Designing an antibody Fv against the exodeoxyribonuclease 7 small subunit

The target is the exodeoxyribonuclease 7 small subunit from a Clostridiales bacterium: MSQTKQTYAQAVKRLEEIADILEKGEAPLEESMKLYEESVKLSDFCYKQLDEYKAKIEILSKEEKND

The starting binder is an antibody Fv: VH: EVQLVESGGGLVQPGGSLRLSCAASGFTSNVNPIHWVRQAPGQGLEWVAYINPLYGSISYADSVKGRFTISADTSKNTAYLQMNSLRAEDTAVYYCARSKMLVSSGGLSFATLYWGQGTLVTVSS VL: DIQMTQSPSSLSASVGDRVTITCRASQSIYSRLAWYQQKPGKAPKLLIYSASTLQSGVPSRFSGSRSGTDFTLTISSLQPEDFATYYCQQAYFVGGEATFGQGTKVEIK

Here is the predicted structure of the unmutated complex.
Amino acid sequence: MSQTKQTYAQAVKRLEEIADILEKGEAPLEESMKLYEESVKLSDFCYKQLDEYKAKIEILSKEEKND
Amino acid sequence: EVQLVESGGGLVQPGGSLRLSCAASGFTSNVNPIHWVRQAPGQGLEWVAYINPLYGSISYADSVKGRFTISADTSKNTAYLQMNSLRAEDTAVYYCARSKMLVSSGGLSFATLYWGQGTLVTVSS
Amino acid sequence: DIQMTQSPSSLSASVGDRVTITCRASQSIYSRLAWYQQKPGKAPKLLIYSASTLQSGVPSRFSGSRSGTDFTLTISSLQPEDFATYYCQQAYFVGGEATFGQGTKVEIK
């Protein structure tokens, strides 16, 4: 739970960092390509992880209602 | 300030060709995809093509595959749409648009934030 | 290929009304959806990205939501400047498609 939550939050933060670097346009071409590839993989992870979290939250909400 | 200016539209007969240009200014990097989006009179938006200038990766809508070619010249900050074998149904205002890397809790979005004013292409006998 | 089916095609509403527009993707796109506003003679303007995140400068009366492959744009209290046509777009370029919905024209009643 906490490890997965930290990994997701770190991925979003890293995406923000990559976007800032790439939008400045100052990184060398090879570095820009590596950062872009990293950002795509992180983005896919974030979208999938969010859907997994929604499923887990729904289960926990039903358990909370049932006491 | 980010600006996109389309040019090259006009009247052309069916089967003819046109080359549209999209001049961009105010961009500091080449990571953001450039799109062509068209709108026929009284109709909705139709995505046509995109290019990622960093990789040169390209995609087309099925309606234009084999007839249209997107390209970019990063040294001129310009994207192009070569339109061949034009048909009456290609009549539209053609917009150039550019994505931005937008970050959300769900990941990256490449929504088209920047748009030009459009250039009219009319295909008529 | 991912198709975006938008409804309704048009609606009439009064200032102050709550307006809801829906968009369905033909397969899962997660939250990779954007909403645009377009006024006559002008280019579209980005309102919402990633299904629910407001673009900078967009009024808070606009909101977006997702349930599976169904996406909703809501205007909580319609203003005179909101009479326009609205489009959804699948905003994921990895895998090649960036298709738009057919549009919803919001007209003053």

The site is largely helical. Along one stretch, target L15, A19, L22 and E23 meet CDR-H1 and CDR-H3. Along another, target M33 and Y36 meet CDR-H2, while target D44, Y47 and D51 face VL. Numbering runs sequentially along each chain. Every structure, and every gain, loss or tie, is a computational estimate rather than a measurement. Each variant is made from, and compared with, the best design so far, called the parent.

1. Does VH G106A+G107F with VL S31F gain or lose affinity? It is predicted to lose affinity. In the parent, VH G106 makes a backbone hydrogen bond with target Y47, VH G107 lies close to target L15 and S43, and VL S31 rests against target Y47. The variant yields no reliable pose, so its contacts are unknown. Replacing both glycines may crowd CDR-H3 or restrict its shape.

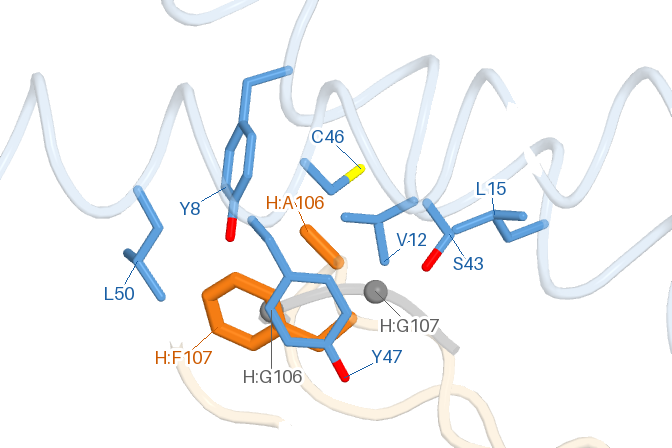
VH G106A+G107F near target L15, S43 and Y47, overlaid on the parent's pose, with old side chains gray, new ones orange and target residues blue. The close-ups each come from a single predicted structure, whose polar contacts are dashed; the text counts only contacts that most of the models share.

2. How would you rate VH N52F+Y55W with VL F93L? Beneficial, the prediction says, and this variant becomes the parent. VH F52 trades a hydrogen bond to target Y36 for packing against it. VH W55 still covers target M33 and Y36, though the old tyrosine's hydrogen bonds to target M33 and E37 disappear. VL L93 gives up steady contact, and VH L54 shifts onto target L29. Broad hydrophobic rings plausibly suit this methionine and tyrosine patch, but no single mutation can take the credit.

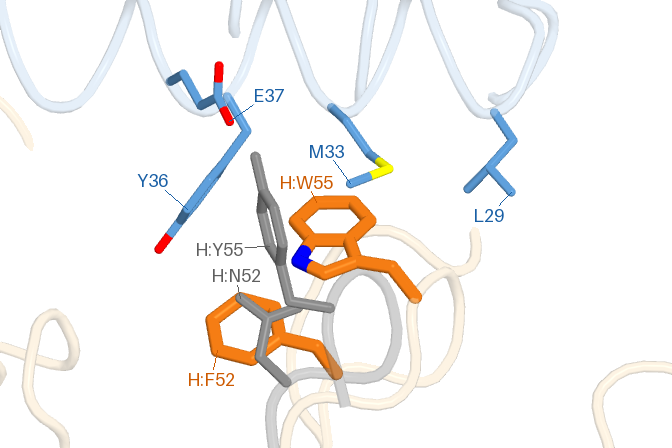
VH Y55W+N52F beside target M33, Y36 and E37.

3. True or false: VH V103Y+G106V+L108A would cost some binding? True, binding is predicted to fall. In the parent, VH V103 sits against target L15 and E16, VH G106 skims target Y47 and L50, and VH L108 touches target S39 while its backbone bonds to target S43 and Y47. No dependable pose emerges, leaving it unclear which change disturbs the loop.

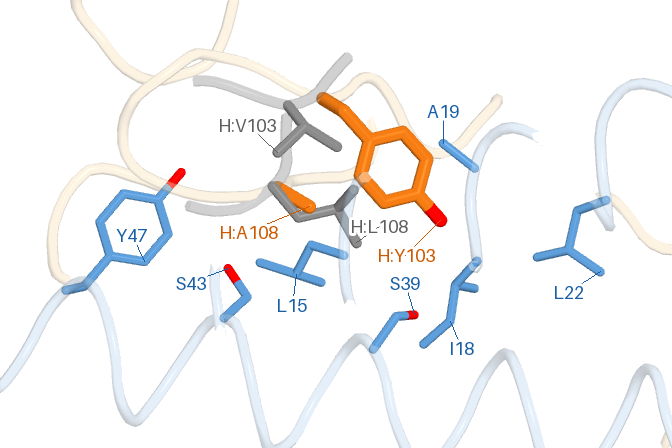
VH V103Y+L108A near target L15, A19, S39 and S43.

4. Does VH T28A with VL S31P+R32K hurt binding? Yes, in the model it does. VL K32 loses the arginine's salt bridge to target D44 and its packing on target Y47. Lysine keeps the charge but lacks the flat guanidinium group, which may matter here. VL P31 still meets target Y47, while VH A28 exchanges a hydrogen bond to the target E23 backbone for contact with target K24.

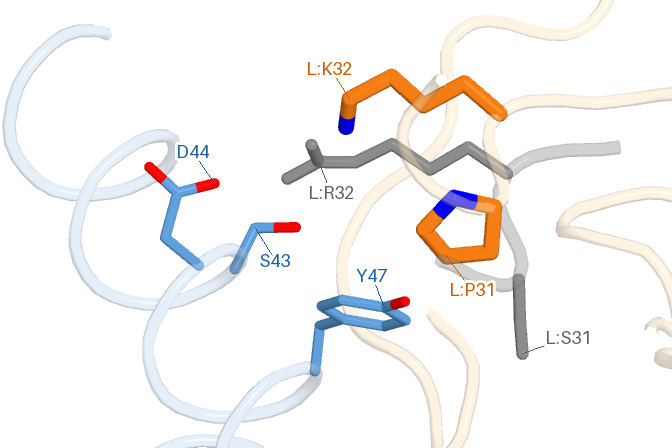
VL R32K+S31P beside target S43, D44 and Y47.

5. Does VH G106V+L108A+F110A gain or lose affinity? It gains predicted affinity and becomes the parent. VH V106 now packs against target Y47 and L50, which glycine only grazed. VH A108 keeps its backbone hydrogen bonds and meets target L15, while VH A110 largely withdraws from target Y36. Redistributing bulk may seat the loop better. Variant 3 shares two of these mutations, so the contrast suggests that V103Y is harmful, that F110A is needed, or both.

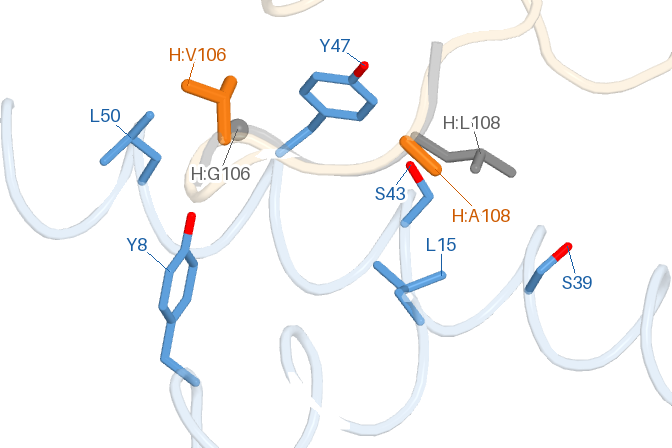
VH L108A+G106V among target L15, S43, Y47 and L50.

6. How would you rate VH S29H+F52Y+W55L? Harmful, by the computed estimate. VH W55 spans target S32, M33 and Y36, whereas leucine reaches only Y36. VH Y52 keeps its contact with that tyrosine. VH H29 leaves target L22 and E23 for a backbone hydrogen bond with target G25. Reduced hydrophobic coverage is one plausible cause.

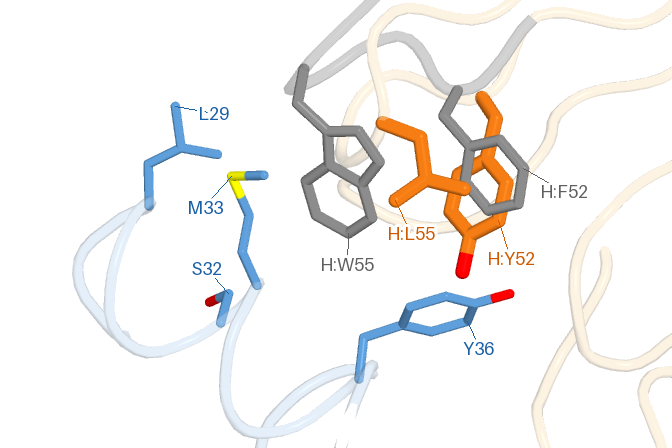
VH W55L+F52Y beside target S32, M33 and Y36.

7. True or false: VH T28L+V106F+G107F would cost some binding? True, and the predicted loss is large. The model cannot place this variant with confidence. Leucine lacks the hydroxyl that VH T28 offers the target E23 backbone, and two adjacent phenylalanines may not fit where VH V106 and G107 approach target Y47.

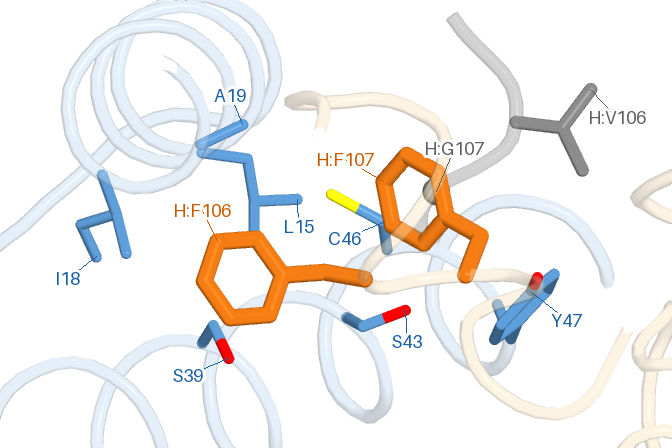
VH V106F+G107F near target L15, S43 and Y47, overlaid on the parent's pose.

8. Does VH L54F hurt binding? No, predicted binding is essentially unchanged, and the parent stays. Leucine and phenylalanine both rest on target L29. Either hydrophobic side chain seems adequate, with the ring adding no evident benefit.

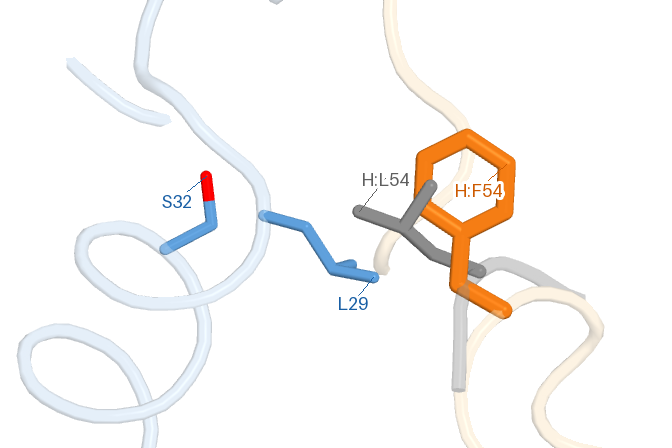
VH L54F beside target L29 and S32.

9. Does VH K100S with VL Y30E+R32Y gain or lose affinity? It is predicted to lose a great deal, and no reliable pose is found. VH K100 only brushes target E23, but VL Y30 lies against target Y47, K48 and D51, and VL R32 pairs with target D44. Removing positive charges and adding a negative one near these acids is probably unfavorable.

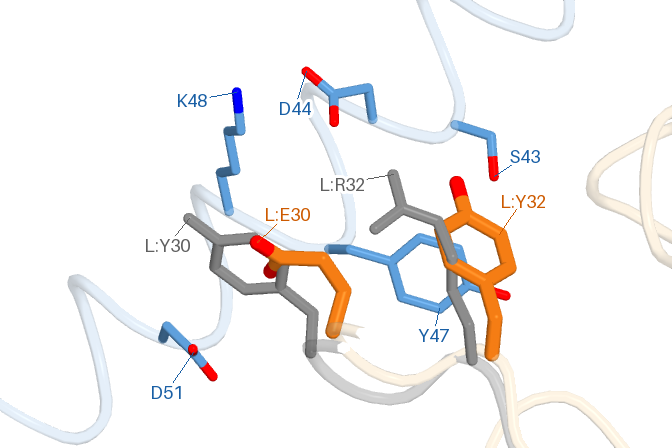
VL Y30E+R32Y near target D44, Y47, K48 and D51, overlaid on the parent's pose.

10. How would you rate VH V31D+S105Y+G107A? Very harmful, according to the prediction. In the parent, VH V31 touches target L22 and the VH S105 backbone bonds to target Y8. The variant has no trustworthy pose. Aspartate is a poor partner for leucine, and the other mutations may crowd CDR-H3. All three variants replacing VH G107 lack a dependable pose, though each carries other changes.

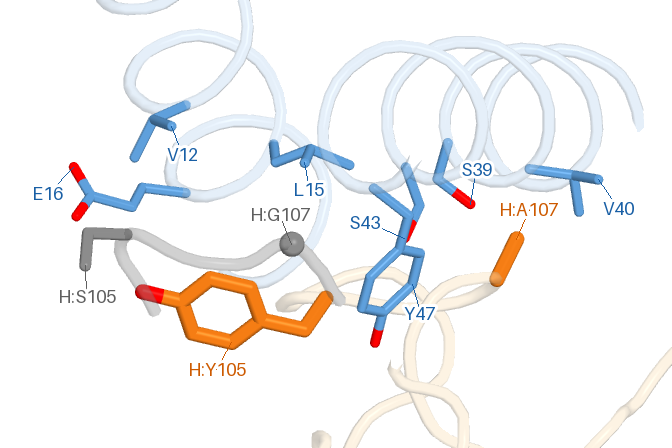
VH S105Y+G107A near target V12, L15 and S43, overlaid on the parent's pose.

11. True or false: VH A108Y would cost some binding? True, modelled binding drops sharply. Tyrosine keeps the backbone hydrogen bonds and the target L15 contact, and adds packing on target S43. However, VH V106 loses its contact with target Y47, VH M101 with target S39, and VL L93 its packing on target Y36. This lone mutation suggests that a bulky ring here displaces its neighbors.

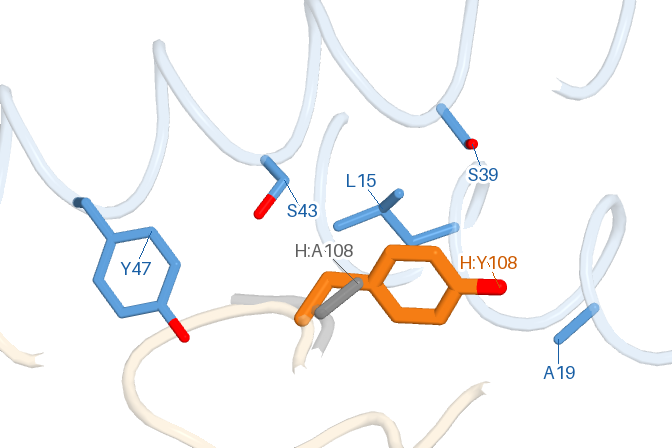
VH A108Y among target L15, S39, S43 and Y47.

12. Does VH V106G+A108M with VL L93Y hurt binding? Yes, severely in the prediction. VH G106 makes a backbone bond with target Y47 but gives up valine's packing on target Y47 and L50. VH M108 reaches target S39, which VH M101 leaves. VL Y93 still touches target Y36 and V40 but loses its backbone bond to the former. Moving bulk back from VH 106 to 108 may undo the loop's fit.

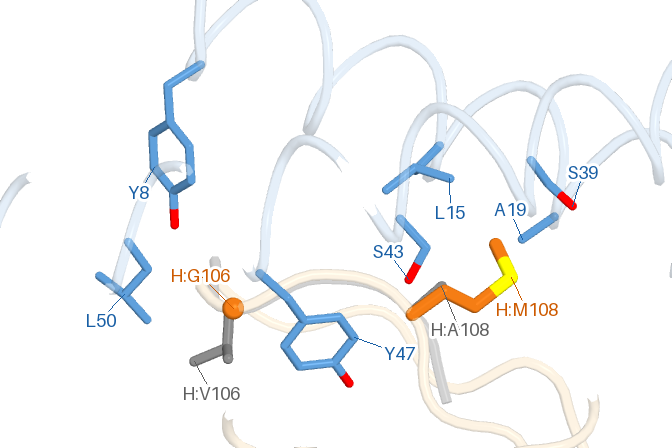
VH A108M+V106G among target L15, S39, Y47 and L50.

13. Does VH W55V with VL S50M+L93T gain or lose affinity? It loses heavily in predicted affinity. VH V55 retains only target M33 from the tryptophan's patch. VL T93 leaves target Y36 and hydrogen bonds to target S43, while VL M50 replaces a hydrogen bond to target Y47 with packing. Thinner coverage of target Y36 may contribute, as in variant 6.

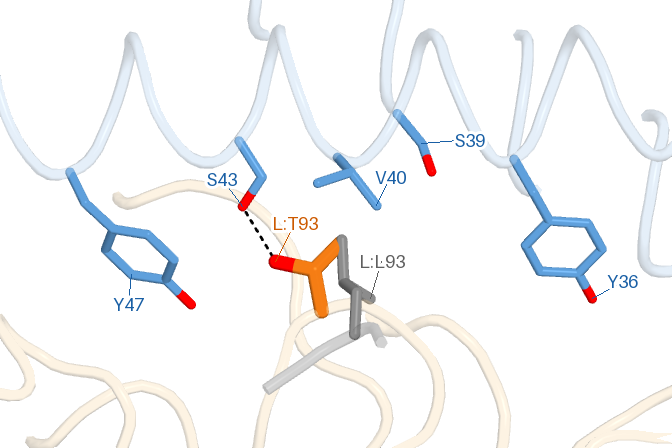
VL L93T near target Y36, V40 and S43.

14. How would you rate VL S50R? Strongly harmful, as computed. VL S50 hydrogen bonds to target Y47, and arginine alone is enough to leave the complex without a convincing pose. A long side chain may be hard to accommodate beside that tyrosine.

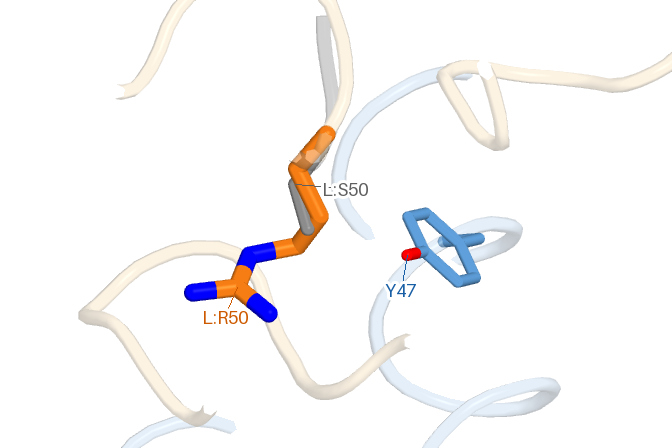
VL S50R beside target Y47, overlaid in close-up.

15. True or false: VH T28Y with VL S31D+S50E would cost some binding? True, by a wide predicted margin. VH Y28 loses the hydrogen bond to the target E23 backbone and only skims target K24 and G25. Yet VL E50 still bonds to target Y47, and VL D31 keeps touching it while adding a salt bridge to target K54. These contacts do not readily explain so large a loss.

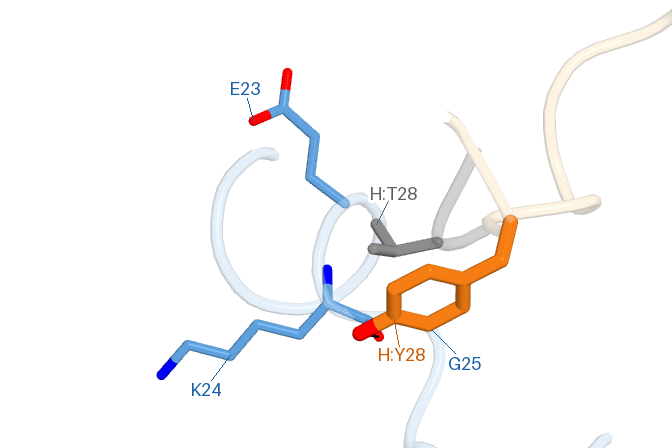
VH T28Y near target E23, K24 and G25.

16. Does VL V94G hurt binding? No, it is predicted to help, and this variant becomes the parent. Glycine gives up most of valine's contact with target V40, but VL Y92 now packs against and hydrogen bonds to target D44, and VL R66 gains a backbone bond to target K54. Removing the side chain may let CDR-L3 settle more favorably.

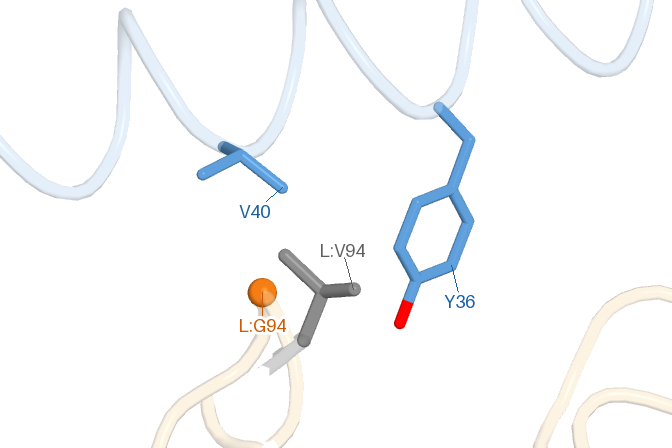
VL V94G near target Y36 and V40.

The best design is variant 16, carrying VH N52F+Y55W+G106V+L108A+F110A and VL F93L+V94G. It is predicted to be far better than the start, with moderate confidence in its interface.

Its sequence is: VH: EVQLVESGGGLVQPGGSLRLSCAASGFTSNVNPIHWVRQAPGQGLEWVAYIFPLWGSISYADSVKGRFTISADTSKNTAYLQMNSLRAEDTAVYYCARSKMLVSSVGASAATLYWGQGTLVTVSS VL: DIQMTQSPSSLSASVGDRVTITCRASQSIYSRLAWYQQKPGKAPKLLIYSASTLQSGVPSRFSGSRSGTDFTLTISSLQPEDFATYYCQQAYLGGGEATFGQGTKVEIK

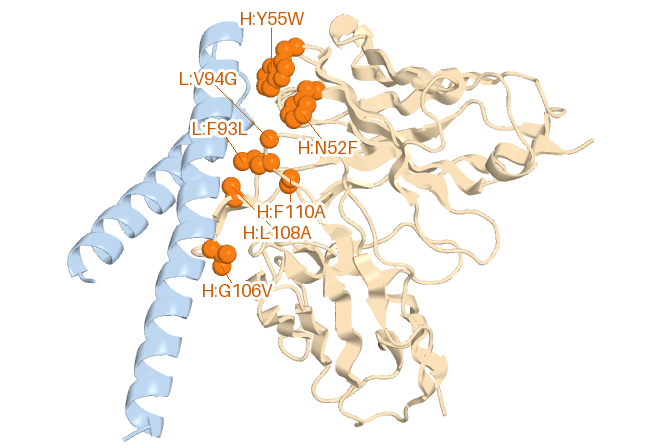
The final complex, with the target pale blue, the binder pale orange and side chains that differ from the start as orange spheres.

Against this target, the predictions favor aromatic coverage of target M33 and Y36 by VH F52 and W55, with leucine or phenylalanine at VH 54 against target L29. In CDR-H3, they favor valines at VH 103 and 106, against target L15 and L50 respectively, and small residues at VH 107, 108 and 110, with the VH 108 backbone bonding to target S43 and Y47. VH T28 and S29 supply hydrogen bonds to the target backbone at E23 and L22.

In VL, the favored design surrounds target Y47 with Y30, S31, R32 and S50, pairs R32 and R66 with target D44 and D51, and combines L93 with G94. The clearest things to avoid, each tested alone, are tyrosine at VH 108 and arginine at VL 50. Evidence from combined mutations also argues against replacing VH G107, VH T28 or VL R32, or shrinking VH W55 to an aliphatic residue.